# Variants of an antibody Fv against a bacterial CBS domain-containing protein

Target sequence: MKTVRDVLNATGNEIISIAPHATVFEALRLLARKNVGAVLVMEGDRLVGIMSERDYARKVIMRGKSSKDTPVREIMTSQVLVVTPGSSLEDCMALMADKNIRHLPVVKEGEVSGVISIRDVVKALVAEKRRG

Starting Fv: VH: QVQLVQSGAEVKKPGASVKVSCKGSGYTFTEHIMHWVRQAPGQRLEWIGEIFPDGGNTKYNQKFKGRVTLTVDISASTAYMELSSLRSEDTAVYYCARGVGAIPSSYFDIWGQGTLVTVSS VL: DVVMTQSPLSLPVTPGEPASISCRSSQSLLYSNNINLLNWYLQKPGQSPQLLIYGASNRASGVPDRFSGSGSGTDFTLKISRVEAEDVGVYYCMQSLQDPLTFGQGTKVEIK

The site on this CBS domain-containing protein spans strands and loops. It comprises a charged stretch (Glu43, Asp45, Arg46), a hydrophobic patch (Leu47, Val80, Leu81, Val82, Val107) and an acidic segment (Glu109 to Glu111). Numbering is sequential along each chain and follows no antibody scheme. All structures and outcomes described here are computed, and none has been measured.

## The heavy-chain loops and CDR-L3

Round 1 introduces heavy-chain A102R in CDR-H3, where alanine forms backbone-to-backbone hydrogen bonds with target Leu47 and Gly110 and rests against Glu111. Predicted binding is weaker than for the starting Fv, which remains the current lead. The variant cannot be placed reliably, but arginine is probably too large for so close an approach of the backbones.

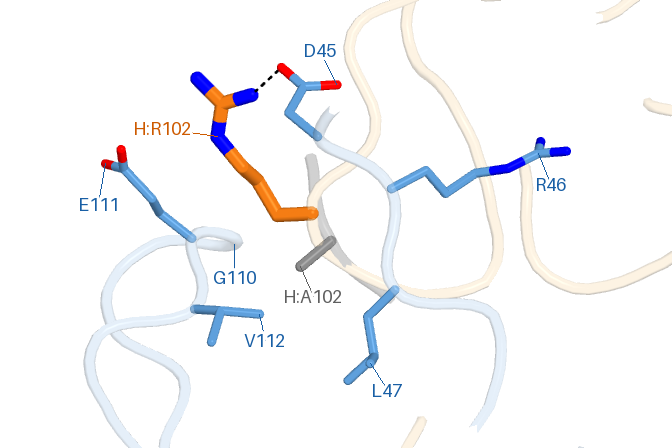
Heavy-chain A102R is shown with the old side chain in gray, the new one in orange and target residues, including Leu47, Gly110 and Glu111, in blue. In every panel, a dashed line is a polar contact in that particular model; the text follows the consensus of the predictions, so the two can differ.

Heavy-chain Asn57 in CDR-H2 hydrogen-bonds to target Glu43, and round 2 tests N57Y. The replacement weakens predicted binding. No dependable binding geometry emerges, though tyrosine may be unable to reproduce the short polar contact.

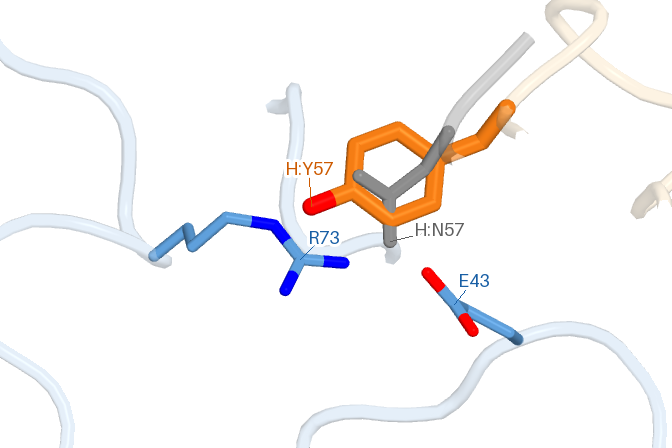
Heavy-chain N57Y is shown with target Glu43 and Arg73.

Round 3 makes light-chain D99F in CDR-L3, at an aspartate with no persistent target contact. Predicted binding is stronger, and the variant becomes the current lead. The phenylalanine only grazes target Arg46, so contacts explain little; removing a negative charge near a largely acidic site may help.

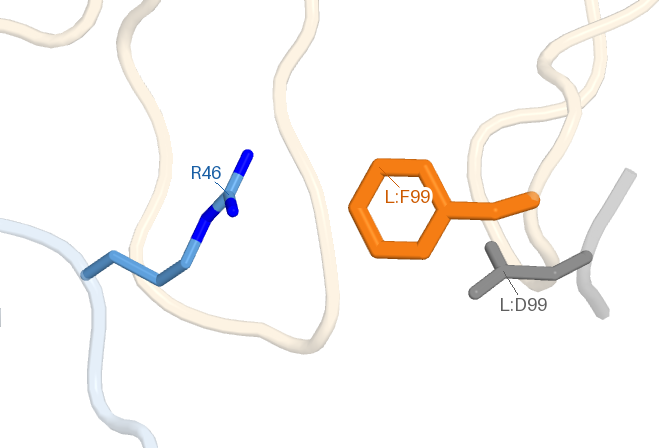
Light-chain D99F is shown with target Arg46.

In round 4, heavy-chain H35W replaces a CDR-H1 histidine in marginal contact with target Arg46. Predicted binding is much weaker. Tryptophan finds no lasting contact, and heavy-chain Ser106 loses its hydrogen bond to Arg46, suggesting that the larger ring disturbs the loops around this arginine.

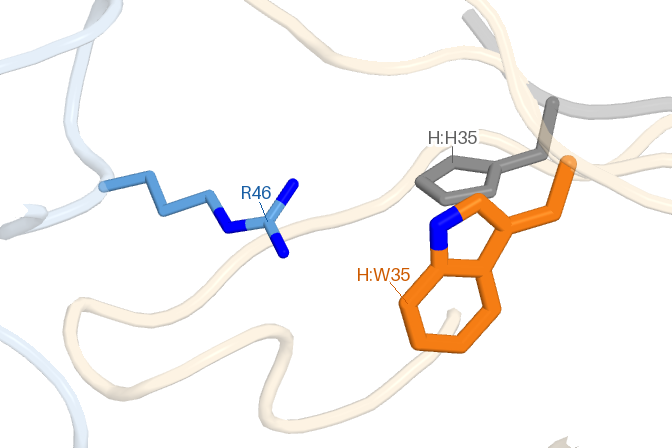
Heavy-chain H35W is shown with target Arg46.

Heavy-chain Val100 in CDR-H3 lightly brushes target Asp45, and round 5 tests V100F. The result is far weaker predicted binding. The modelled complex is too uncertain to show why.

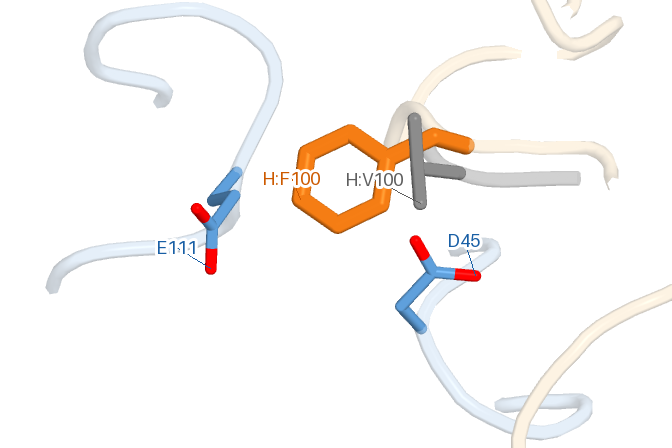
Heavy-chain V100F is shown with target Asp45 and Glu111.

Round 6 exchanges the same valine beside target Asp45 through heavy-chain V100W. Predicted binding is weaker than for the current lead, although tryptophan lies against target Glu111 and hydrogen-bonds to it. Accommodating an aromatic ring here may cost more than such contacts return.

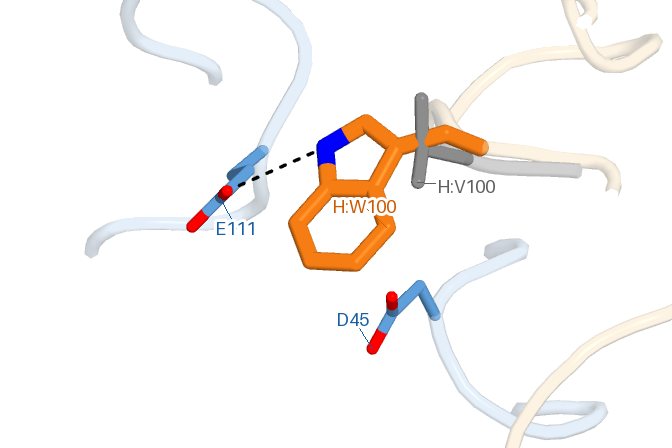
Heavy-chain V100W is shown with target Asp45 and Glu111.

Round 7 introduces heavy-chain H32R in CDR-H1, where histidine scarcely reaches target Asp45. Predicted binding strengthens, and the replacement is carried forward. Arginine lies along Asp45 and forms a salt bridge with it, so its length and positive charge likely account for the gain.

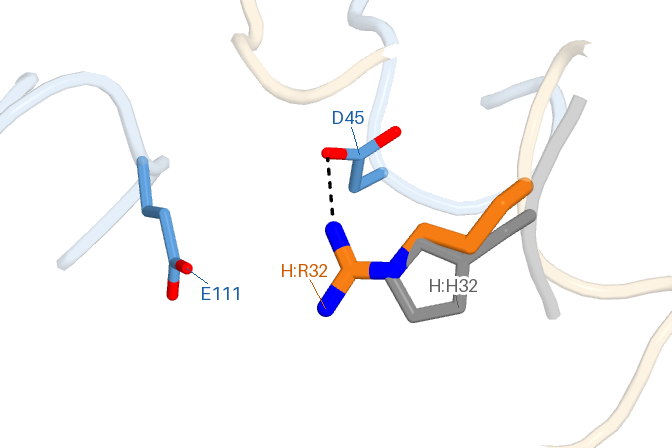
Heavy-chain H32R is shown with target Asp45 and Glu111.

## Along CDR-H3

Heavy-chain Pro104 makes faint contact with target Arg46, and round 8 tests P104E. Predicted binding is weaker. The new residue gains a backbone hydrogen bond to Arg46, but heavy-chain Ser106 loses its own bond to that arginine, and heavy-chain Ile103 trades target Leu47 for Val107. Proline probably holds the loop in a shape that serves its neighbours.

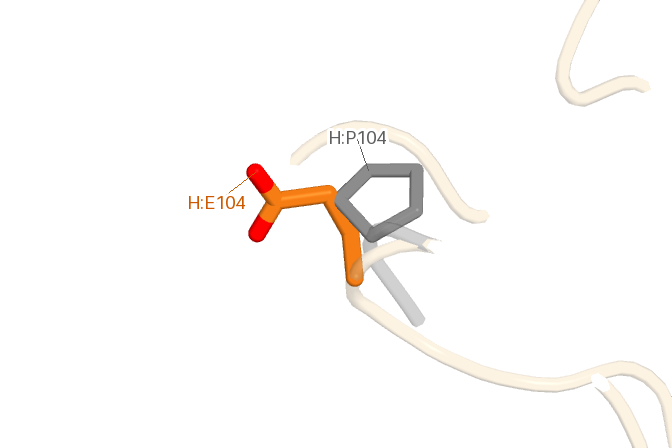
Heavy-chain P104E is shown with no target residue near enough to draw.

Round 9 makes heavy-chain V100K, at a valine that now skims target Asp45 and Glu111. With stronger predicted binding, this variant becomes the current lead. Lysine forms a salt bridge with Glu111, while heavy-chain Ile103 gains contact with target Val107 and heavy-chain Arg32 loses its packing against Asp45. A flexible cation seems to suit these acidic surroundings better than either aromatic ring.

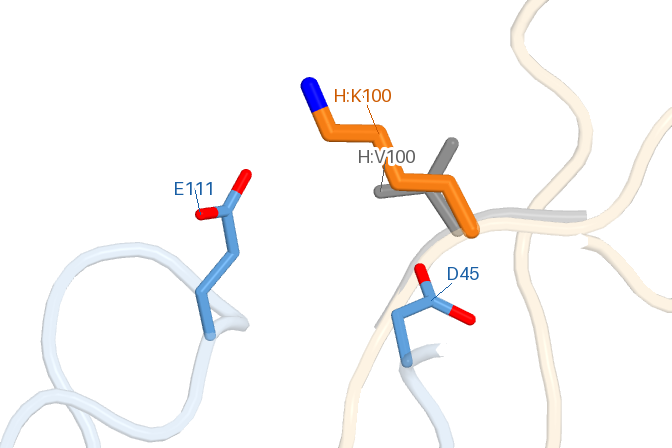
Heavy-chain V100K is shown with target Asp45 and Glu111.

In round 10, heavy-chain I103R replaces an isoleucine nestled against target Leu47, Val82 and Val107. Predicted binding weakens sharply. No trustworthy pose results; the likely cause is the cost of burying a charge in a hydrophobic patch.

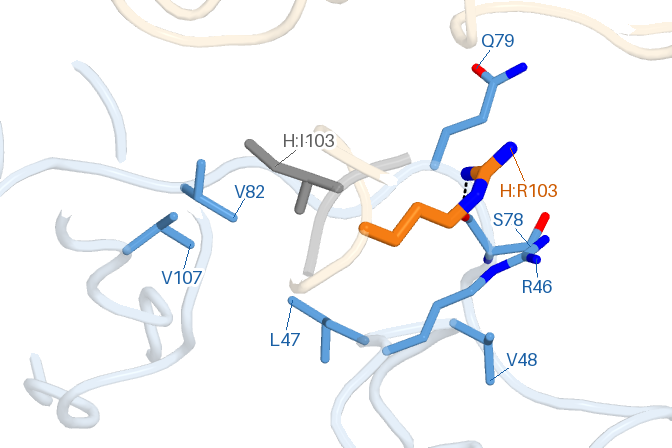
Heavy-chain I103R is shown with target residues including Leu47, Val82 and Val107.

## CDR-H2 and CDR-L1

Round 11 tests heavy-chain N57P at the asparagine that hydrogen-bonds to target Glu43. Predicted binding is much weaker. Proline touches Glu43 but cannot donate a hydrogen bond, and new packing of heavy-chain Lys100 on target Glu111 and light-chain Ser32 on target Leu81 does not compensate. Together with N57Y, this suggests a preference for a compact donor, and proline may also strain the loop.

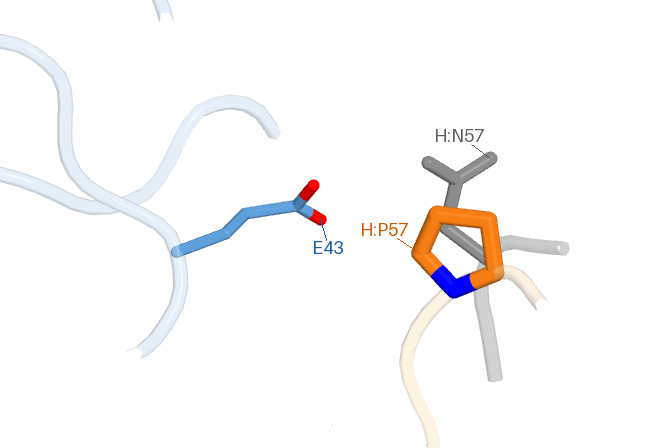
Heavy-chain N57P is shown with target Glu43.

Light-chain Ser32 in CDR-L1 hydrogen-bonds to the backbone of target Val82, and round 12 introduces S32W. Predicted binding is essentially unchanged, so serine stays. Tryptophan bonds to the backbone of target Val80 and leans on Leu81, light-chain Asn34 takes over the bond to Val82, and heavy-chain Ile103 loses contact with target Val107. Gains and losses appear to cancel.

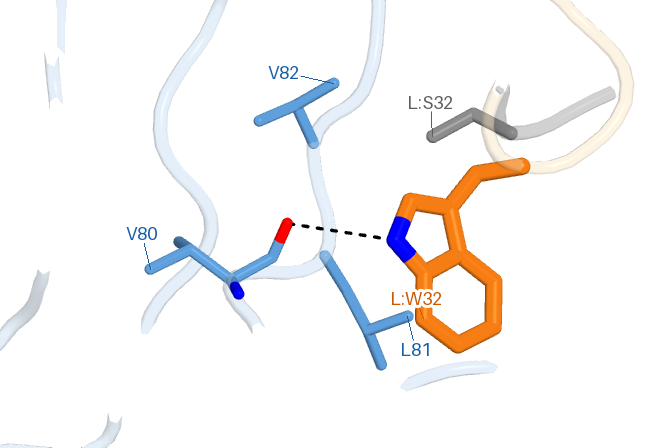
Light-chain S32W is shown with target Val80, Leu81 and Val82.

Round 13 makes heavy-chain D54Q in CDR-H2, where aspartate just reaches target His21. Predicted binding stays about the same, and the replacement is not kept. Glutamine makes no consistent contact, and heavy-chain Ile103 loses its packing against target Val107. This peripheral position seems to contribute little with either side chain.

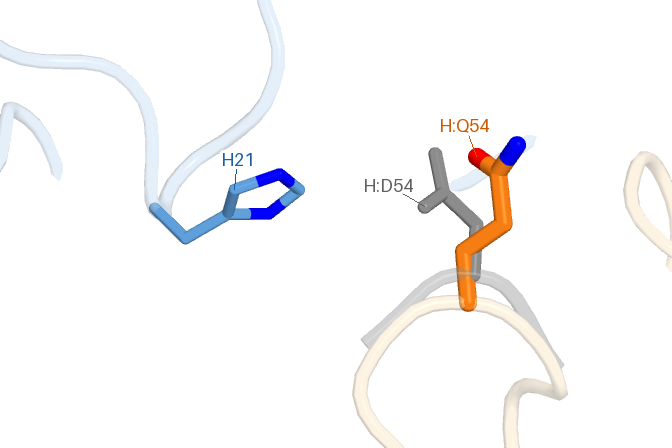
Heavy-chain D54Q is shown with target His21.

## Heavy-chain contacts around target Asp45 and Arg46

Heavy-chain Gly101 in CDR-H3 hydrogen-bonds through its backbone to target Asp45, and round 14 tests G101Y. Far weaker predicted binding follows. Tyrosine keeps that bond, contacts target Asp45, Arg46 and Leu47, and bonds to the Leu47 backbone. However, heavy-chain Ala102 loses its backbone bonds to target Leu47 and Gly110 and its contact with Glu111. The ring apparently displaces a backbone pairing worth more than the contacts it adds.

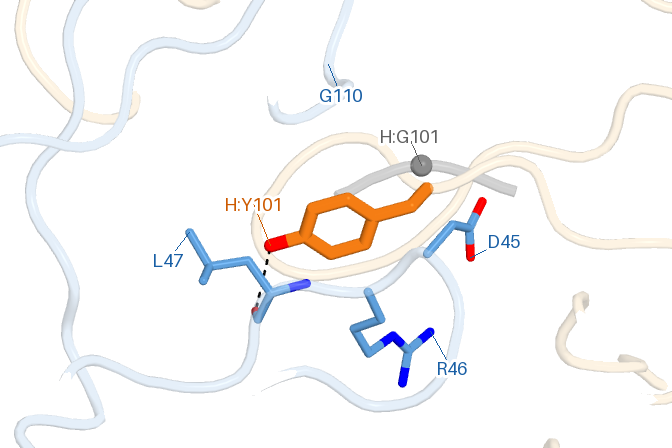
Heavy-chain G101Y is shown with target Asp45, Arg46, Leu47 and Gly110.

Round 15 applies heavy-chain P104E with heavy-chain Lys100 now present, the proline still only brushing target Arg46. Predicted binding is again weaker. Glutamate makes glancing contacts with target Arg46, Leu47, Val48 and Ser78, and heavy-chain Ile103 once more loses Leu47, consistent with proline positioning its neighbour.

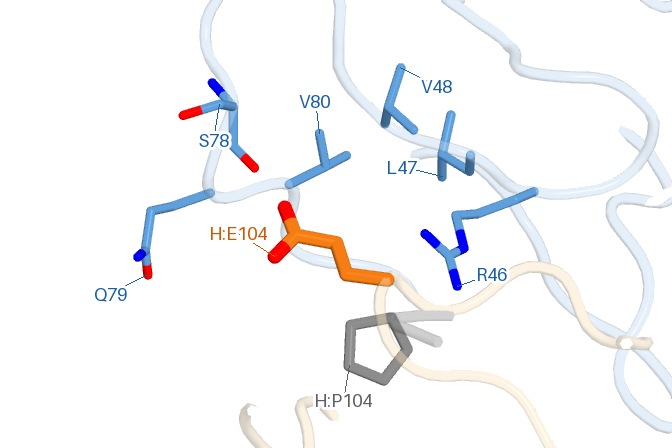
Heavy-chain P104E is shown with target residues including Arg46, Leu47, Val48 and Ser78.

In round 16, heavy-chain I33F replaces a CDR-H1 isoleucine that rests on target Arg46. Predicted binding is stronger, and the replacement is kept. Phenylalanine contacts both Arg46 and target Glu43, although heavy-chain Ile103 loses target Val107. The broad ring probably helps by covering the aliphatic parts of both charged side chains.

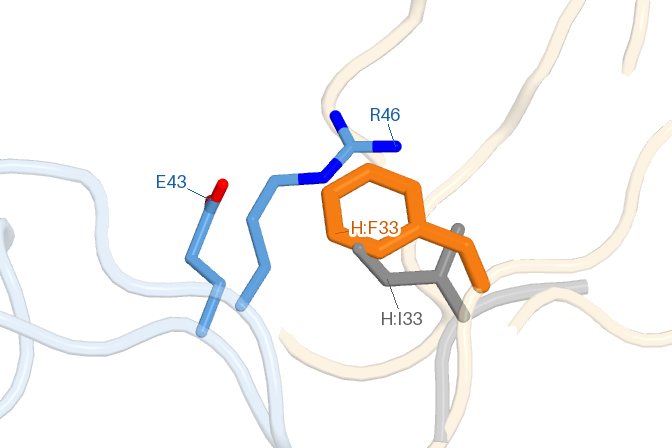
Heavy-chain I33F is shown with target Glu43 and Arg46.

## The interface as a whole

The best design of the series combines heavy-chain H32R, I33F and V100K with light-chain D99F. Its predicted binding is much stronger than that of the starting Fv, and its interface is modelled with confidence.

Final Fv: VH: QVQLVQSGAEVKKPGASVKVSCKGSGYTFTERFMHWVRQAPGQRLEWIGEIFPDGGNTKYNQKFKGRVTLTVDISASTAYMELSSLRSEDTAVYYCARGKGAIPSSYFDIWGQGTLVTVSS VL: DVVMTQSPLSLPVTPGEPASISCRSSQSLLYSNNINLLNWYLQKPGQSPQLLIYGASNRASGVPDRFSGSGSGTDFTLKISRVEAEDVGVYYCMQSLQFPLTFGQGTKVEIK

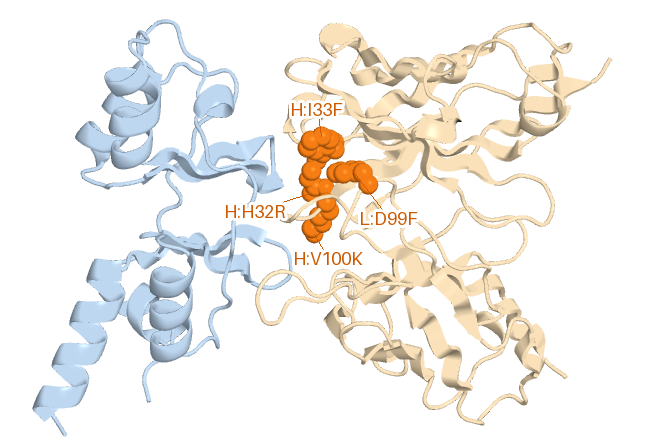
The final complex is shown with the target in pale blue, the Fv in pale orange and the side chains that differ from the start as orange spheres.

The predictions favor a CDR-H3 that pairs closely with the target backbone. This calls for small residues at heavy-chain Gly101 and Ala102, a hydrophobic Ile103 against target Leu47 and Val82, and proline at heavy-chain position 104. Light-chain Tyr31 and Ser32 add hydrogen bonds to the backbone of target Val80 and Val82, while light-chain Ile35 and Tyr54 cover target Thr84 and Glu109.

Around the charged stretch, the favored design holds target Arg46 with heavy-chain Glu50 and Ser106, and meets target Glu43 with the heavy-chain rings of Phe33 and Phe52 and the amide of Asn57. Long cationic side chains are preferred at heavy-chain positions 32 and 100, near target Asp45 and Glu111, although the Lys100 salt bridge is not among the final model's contacts. Phenylalanine is preferred to aspartate at light-chain position 99.

In the heavy chain, the predictions disfavor aromatic rings at positions 100 and 101, tryptophan at 35, arginine at 102 or 103, glutamate at 104, and tyrosine or proline at 57. Added contacts tend not to strengthen predicted binding when they come at the expense of the CDR-H3 backbone pairing or its hold on target Leu47.